Q: What surface does this nanobody cover on its target, UPF0235 protein EPN97_10845 from Alphaproteobacteria?

Target sequence: MPFKIHKQGVTVNVRLTPGARHDGIAGVVDAGDGKKALKISVRSPPEDGKANKELLALLAQEWGLPKSAFSLLSGDTNRQKVVLVAGDGQALFAQLAAWSASLD

Starting nanobody: QVKLEESGGGLVQAGGSLRLSCAASGSNLRRYVIGWFRQAPGKEREFVADISWRTGTTYYADSVKGRFTIYRDNYKNTVYLQMNSLKPEDTAVYYCNALDLLTEEDYWGQGTQVTVSS

In silico complex, binder last:
């Protein structure tokens, strides 16, 4: 699972491809050391946090959650990122786990 | 691997319409972006339009905006390109393309000829 319960909500491991021809959520990939990540492409370039902003907006729209719930915990300049989704950790984890089954 | 079979090309008068079809087969089609490129004789292959299978998000080349519409049918696993108000400069071989978002590899159909007479 690329999701982990956090005291402020849920964390999401992401592998981001900026500057892509088309935006999209490709699926879950191996991220090393037994960890999983969501592979996500965005059209925005990596400069000036543009790709990061598009990533957060894409996830907020996909999950029907407010943009204000999303922040970047790590990977500001790295394709491997950890996103925090603020909220009820147990409820959010259940929602995202069920959603991830639709990626197959 | 995804396999693509396009159809629907032909000869049409300027101002007319055609609909191209691209039937896709393979596992996990939702990770693909399906679209169309075209190549006129002596020119480079150029982007026309595409659609994300998962989200339905579309992009169009400026030269076709307002005239062409791309859409999908999830039951038939087919992507359509509706081409209206056709012009002689739309004459080309049209290729269906699938971009695998996971591997970032492209897959191509064999092409279908569209000829627009003046």
């Amino acid at each position: 699972m690329p999701f982990k319960i956090h005291k402020q909500g849920v964390t999401v491991n992401v592998r981001l491809t900026p500057g892509a021809r088309h935006d999209g959520i490709a699926g879950v990939v191996d991220a090393g050391d037994g960890k999983k990540a969501l592979k996500i492409s965005v059209r925005s370039p990596p400069e000036d946090g543009k790709a990061n902003k598009e990533l957060l907006a894409l996830l907020a729209q996909e999950w029907g959650l407010p943009k204000s719930a999303f922040s970047l915990l790590s990977g500001d300049t790295n394709r491997q990122k950890v996103v925090l989704v603020a909220g009820d950790g147990q409820a959010l984890f259940a929602q995202l786990a069920a959603w991830s089954a639709s990626l197959d | 691997q995804v396999k693509l079979e396009e159809s629907g090309g032909g000869l049409v008068q300027a101002g007319g319409s055609l609909r191209l079809s691209c039937a896709a087969s393979g596992s996990n089609l939702r990770r693909y972006v399906i679209g169309w490129f075209r190549q006129a004789p002596g020119k480079e292959r150029e982007f026309v339009a595409d659609i994300s299978w998962r989200t339905g998000t579309t992009y169009y080349a400026d030269s076709v905006k307002g005239r062409f519409t791309i859409y999908r049918d999830n039951y038939k696993n087919t992507v359509y390109l509706q081409m209206n108000s056709l012009k002689p400069e739309d004459t080309a071989v049209y290729y269906c393309n699938a971009l695998d978002l996971l591997t970032e590899e492209d897959y191509w159909g064999q092409g279908t000829q569209v000829t627009v007479s003046s």

A: It covers the target's Arg21–His22–Asp23 loop and the following strand through Gly24 and Ala26, reaching Thr17, Lys39, Arg43 and the helix residue Glu62 nearby. Numbering is sequential along each chain. All structures and binding changes here are computed, not measured. Each trial is compared with the baseline, the best design so far.

Q: In the binder's CDR3, Glu104 hydrogen-bonds to target Thr17 and forms a salt bridge with Lys39, while Asp106 pairs with Arg21. Does E104Y/D106W make the association less stable?

A: Yes, it is predicted to be far less stable, with no reliable pose. Aromatic rings cannot replace those charge pairs, which probably explains it, though either mutation could be responsible.

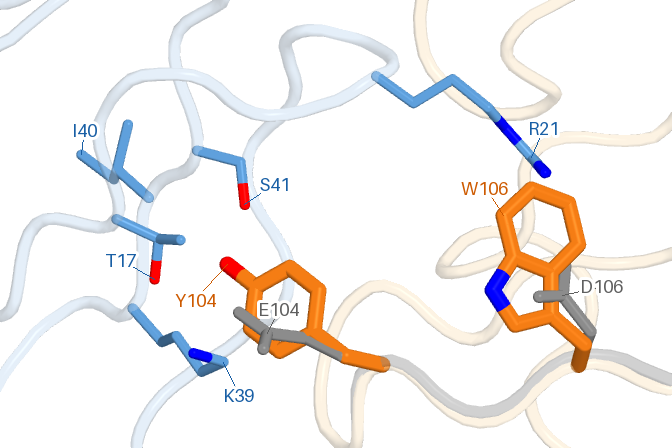
E104Y/D106W laid onto the baseline pose near Thr17, Arg21 and Lys39, with old side chains gray, new ones orange and target residues blue. Dashes in these pictures mark polar contacts in a single prediction; the description keeps to bonds found in a majority of the models.

Q: Binder Tyr59, in CDR2, rests against target His22 and Arg43 and hydrogen-bonds to Asp23. Where does Y59D stand relative to the baseline?

A: Far behind in predicted binding, and the model cannot place it confidently. Aspartate lacks the ring's broad surface and may be repelled by Asp23.

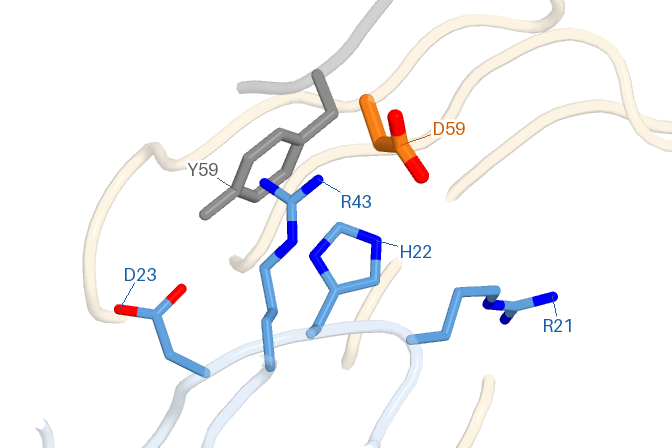
Y59D beside target His22, Asp23 and Arg43.

Q: Binder Arg30, in CDR1, grazes target Ser102, and Asp50, in CDR2, lightly touches Arg21 and His22. Tighter or looser binding after R30N/D50Y?

A: Much looser, the model predicts, and the pose is uncertain. Tyrosine may crowd the target loop while removing a negative charge near Arg21, but this trial cannot separate the mutations.

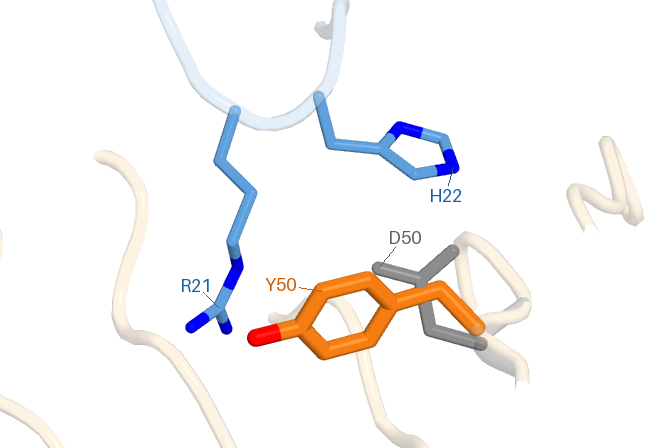
D50Y laid onto the baseline pose near target Arg21 and His22.

Q: Does Y59T, replacing the binder ring against target His22 and Arg43, improve or worsen binding?

A: It is predicted to worsen it greatly, leaving no dependable pose. Threonine keeps a hydroxyl but is probably too short to reach tyrosine's partners.

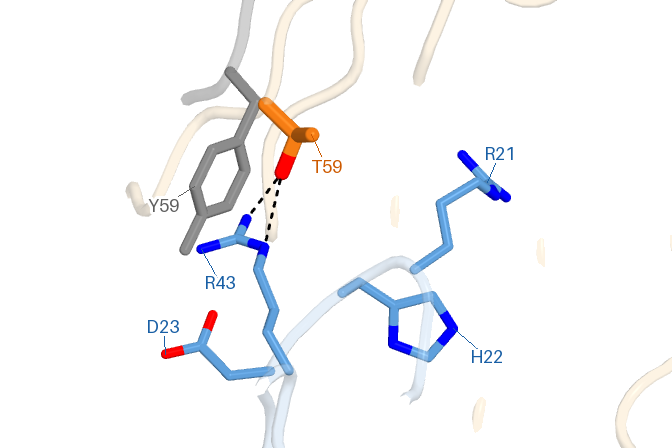
Y59T near target His22, Asp23 and Arg43.

Q: Binder Leu102, in CDR3, lies against target Ala26, and Arg30 only brushes Ser102. What's the likely effect of R30N/L102M?

A: Likely a gain in binding, by the prediction, so both mutations enter the baseline. Met102 keeps Ala26 and extends to Gly27 and Val29, while Asn30 remains marginal. A longer, flexible hydrophobic chain plausibly suits this strand, although its contribution is not isolated.

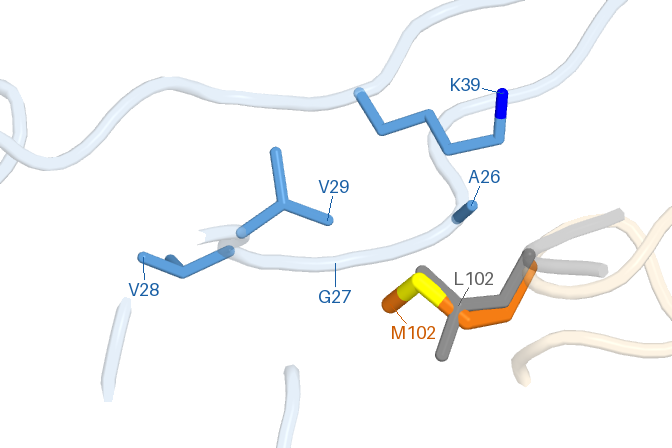
L102M along target Ala26, Gly27 and Val29.

Q: Binder Asp50 now sits against target His22, and Leu101, in CDR3, covers Gly24 and Ala26. Does D50Y/L101M destabilize the association?

A: Yes, severely in the prediction, with no trustworthy pose. Both variants containing D50Y fare this way, which casts suspicion on the tyrosine without proving it responsible.

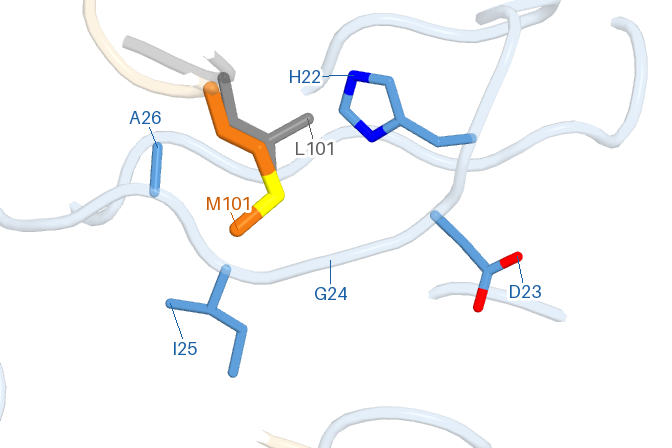
L101M near target Gly24 and Ala26.

Q: Binder Tyr59 still touches target His22, Asp23 and Arg43. Where does Y59F stand against the baseline?

A: Behind it in predicted binding. Phe59 retains Arg43 but loses His22 and the Asp23 hydrogen bond, and a new bond from binder Arg54 to target Ser102 does not compensate. The loss is milder than with aspartate or threonine, suggesting that ring and hydroxyl both help.

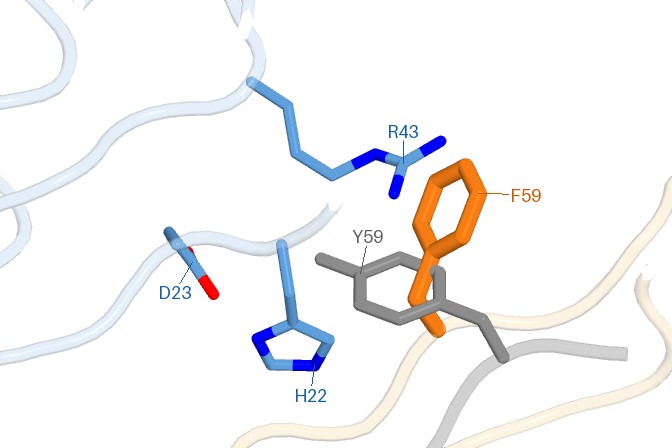
Y59F with target His22, Asp23 and Arg43.

Q: Binder Ser52, in CDR2, makes only glancing contact with target His22. Tighter or looser after S52L?

A: Neither, really, in the prediction, so the baseline stays. Leu52 does settle against His22, but that added contact brings no evident benefit alone.

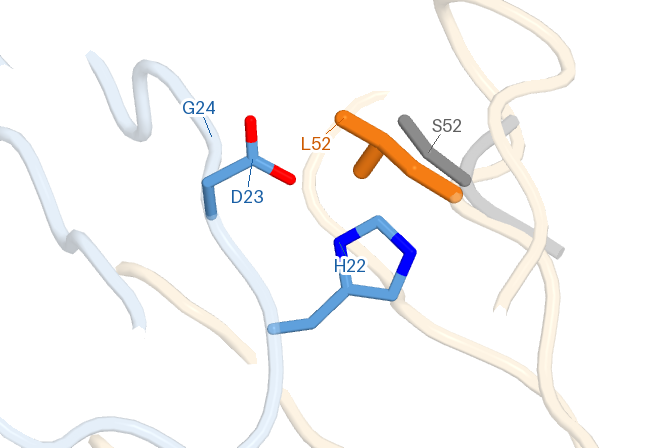
S52L beside target His22.

Q: With binder Ser52 skimming target His22 and Leu101 over Gly24 and Ala26, does S52L/L101M improve or worsen binding?

A: It improves predicted binding, and both mutations are carried forward. Leu52 meets His22, and Met101 covers the same residues as leucine did. Since S52L alone looks neutral, methionine seems to make the difference, perhaps only alongside Leu52. The contacts do not show why.

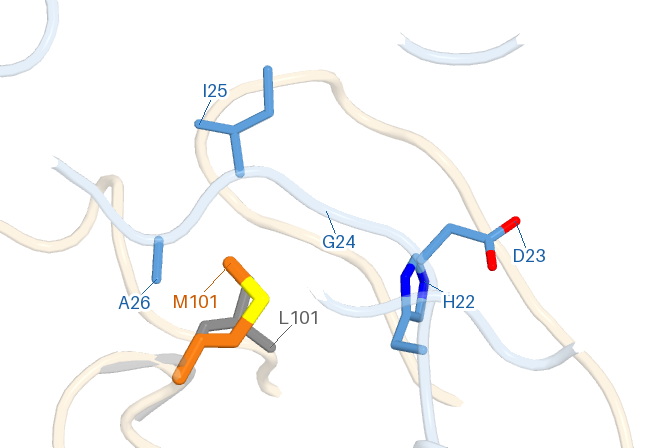
L101M over target Gly24 and Ala26.

Q: Binder Asn30 has no steady partner, while Arg54, in CDR2, forms a salt bridge with target Glu62 and leans on Leu103. What's the likely effect of N30W/R54K?

A: A large predicted loss. Trp30 reaches Leu103, and Lys54 keeps the Glu62 bridge but leaves Leu103. Elsewhere, binder Asp106 loses its bridge to Arg21. Either mutation might shift the binder enough to break that distant pair.

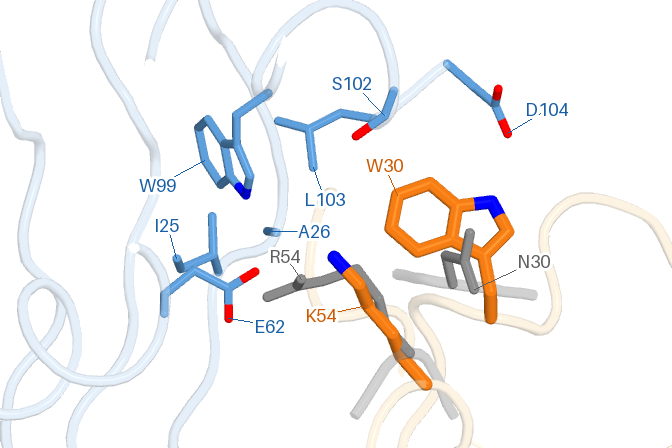
N30W/R54K near target Glu62 and Leu103.

Q: Binder Met102 spans target Ala26, Gly27 and Val29, and Asp106 pairs with Arg21. Does M102D/D106W make the association less stable?

A: Yes, far less stable in the model, which finds no convincing pose. The pair puts a charge on a hydrophobic patch and removes Arg21's acidic partner; either could be costly.

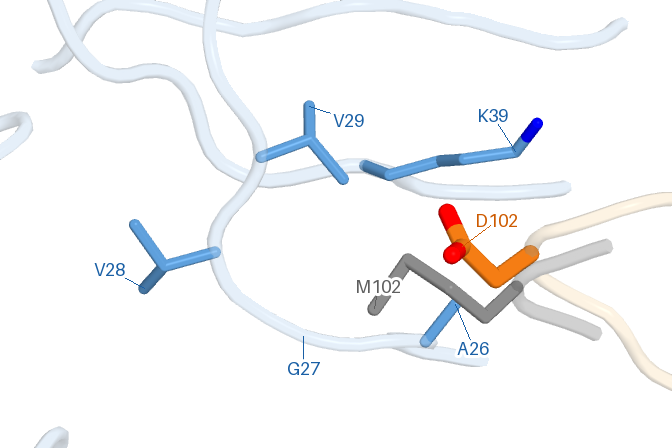
M102D beside target Ala26, Gly27 and Val29.

Q: In this baseline, binder Tyr59 contacts just target Arg43, and Asn97, in CDR3, hydrogen-bonds to Arg21. Where does Y59W/N97S stand?

A: Far behind the baseline in predicted binding. Trp59 touches both His22 and Arg43, but Ser97 scarcely reaches Arg21, and binder Thr57 loses its backbone hydrogen bond with His22. The larger ring may displace the loop, or serine may simply be too short.

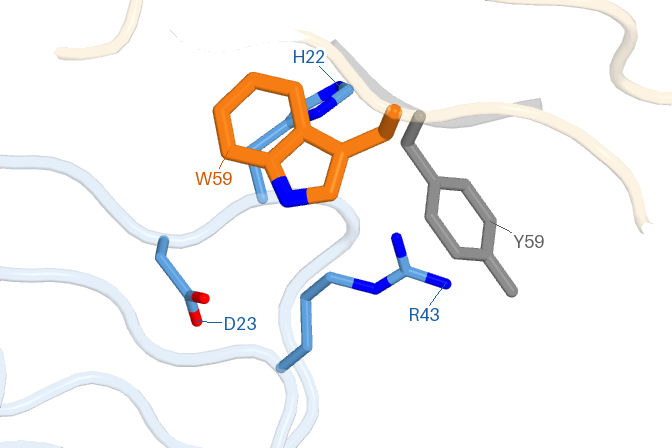
Y59W near target His22 and Arg43.

Q: Binder Val33, in CDR1, lies against target His22, and Tyr59 against Arg43. Tighter or looser after V33T/Y59S?

A: Much looser, as modelled. Thr33 keeps His22, but Ser59 hardly meets Arg43. The binder also loses a salt bridge from Asp50 to Arg21 and Thr57's backbone bond with His22. Losing the ring is the likelier cause, given the other small replacements there, though V33T may contribute.

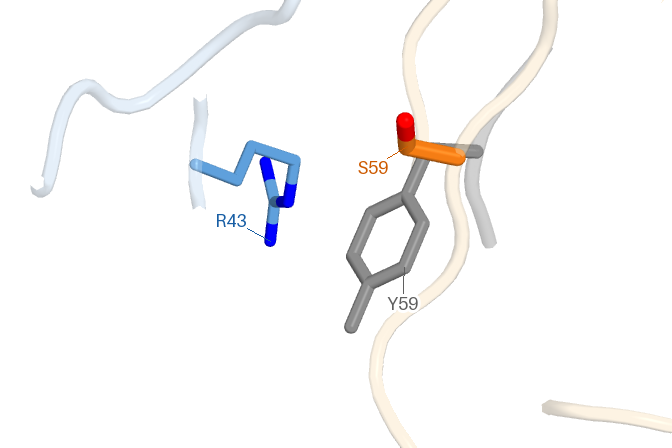
Y59S near target Arg43.

Q: Binder Asn28, in CDR1, just brushes the target's terminal Asp104. Does N28W improve or worsen binding?

A: Neither; the prediction looks neutral, and it is not kept. Trp28 rests on that aspartate, but covering a charged chain end probably offers little.

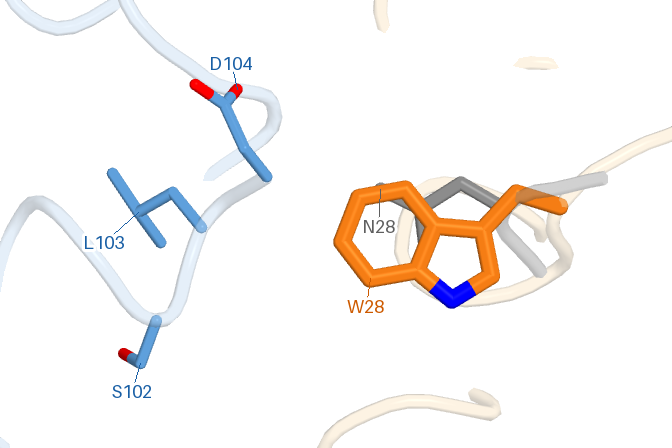
N28W beside target Asp104.

Q: Binder Thr57, in CDR2, presses against target His22 and shares a backbone hydrogen bond with it. What's the likely effect of T57S?

A: A predicted gain, and it joins the baseline. Ser57 keeps the backbone bond and adds another hydrogen bond to His22, as does binder Asp50. Removing threonine's methyl group may let these polar groups align better around the histidine.

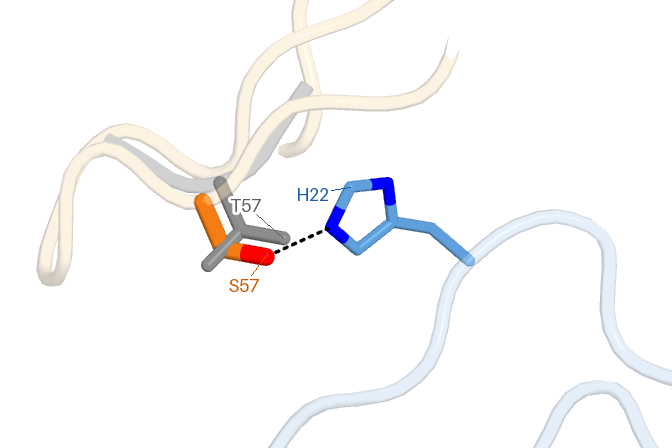
T57S beside target His22.

Q: Binder Met101 covers target Gly24 and Ala26. Does M101Y make the association less stable?

A: Yes, far less stable by the prediction. Tyr101 keeps those contacts and adds packing and backbone hydrogen bonds with His22 and Asp23. However, binder Asp50 and Ser57 each lose a hydrogen bond to His22, and Leu52 loses its packing there. The rigid ring seems to gain contacts by disturbing a better arrangement.

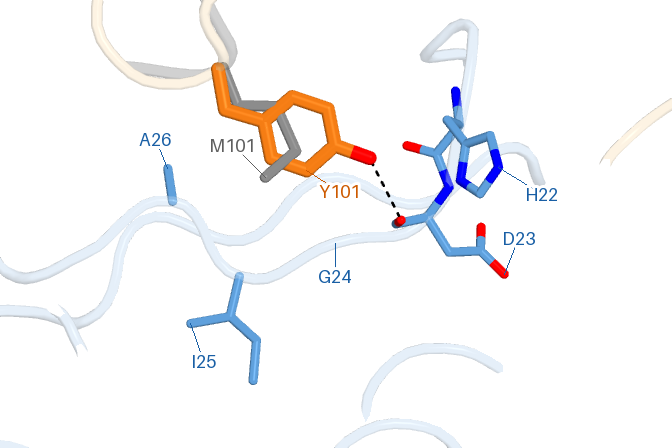
M101Y near target His22, Asp23, Gly24 and Ala26.

Q: Which design comes out best overall?

A: The one carrying R30N/S52L/T57S/L101M/L102M. Its predicted binding is far better than the starting design's, with a confidently modelled interface.

Final sequence: QVKLEESGGGLVQAGGSLRLSCAASGSNLNRYVIGWFRQAPGKEREFVADILWRTGSTYYADSVKGRFTIYRDNYKNTVYLQMNSLKPEDTAVYYCNALDMMTEEDYWGQGTQVTVSS

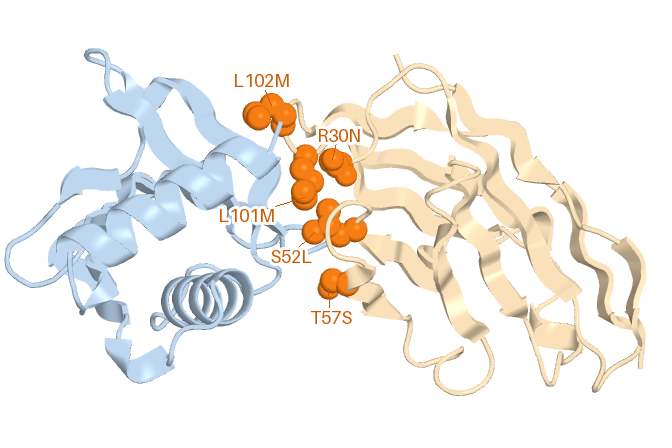
The final complex, with the target pale blue, the binder pale orange and side chains that differ from the start as orange spheres.

Q: What does this target want from a binder?

A: The predictions favor a close fit around target Arg21 and His22. Arg21 takes the binder's acidic Asp50 and Asp106, a hydrogen bond from Asn97, and packing from Leu99 and framework Phe37. His22 suits small hydrogen-bonding side chains at binder positions 50 and 57, with Val33 and Leu52 alongside. Tyrosine is preferred at 59, spanning His22 and Arg43.

Along the target strand from Gly24 to Val29, the predictions favor flexible hydrophobic methionines at binder positions 101 and 102. At the edges, the best design retains binder Arg54 against target Glu62 and binder Glu104 against target Lys39.

They disfavor shrinking Tyr59 or placing tyrosine at 101. Variants that swap the binder's acidic contacts for aromatics, or put a charge at 102, also fare badly, though those mutations appear only in pairs. Extra contact is not enough: bulk at binder position 28 brings no predicted gain, and new contacts can come at the expense of those holding Arg21 and His22.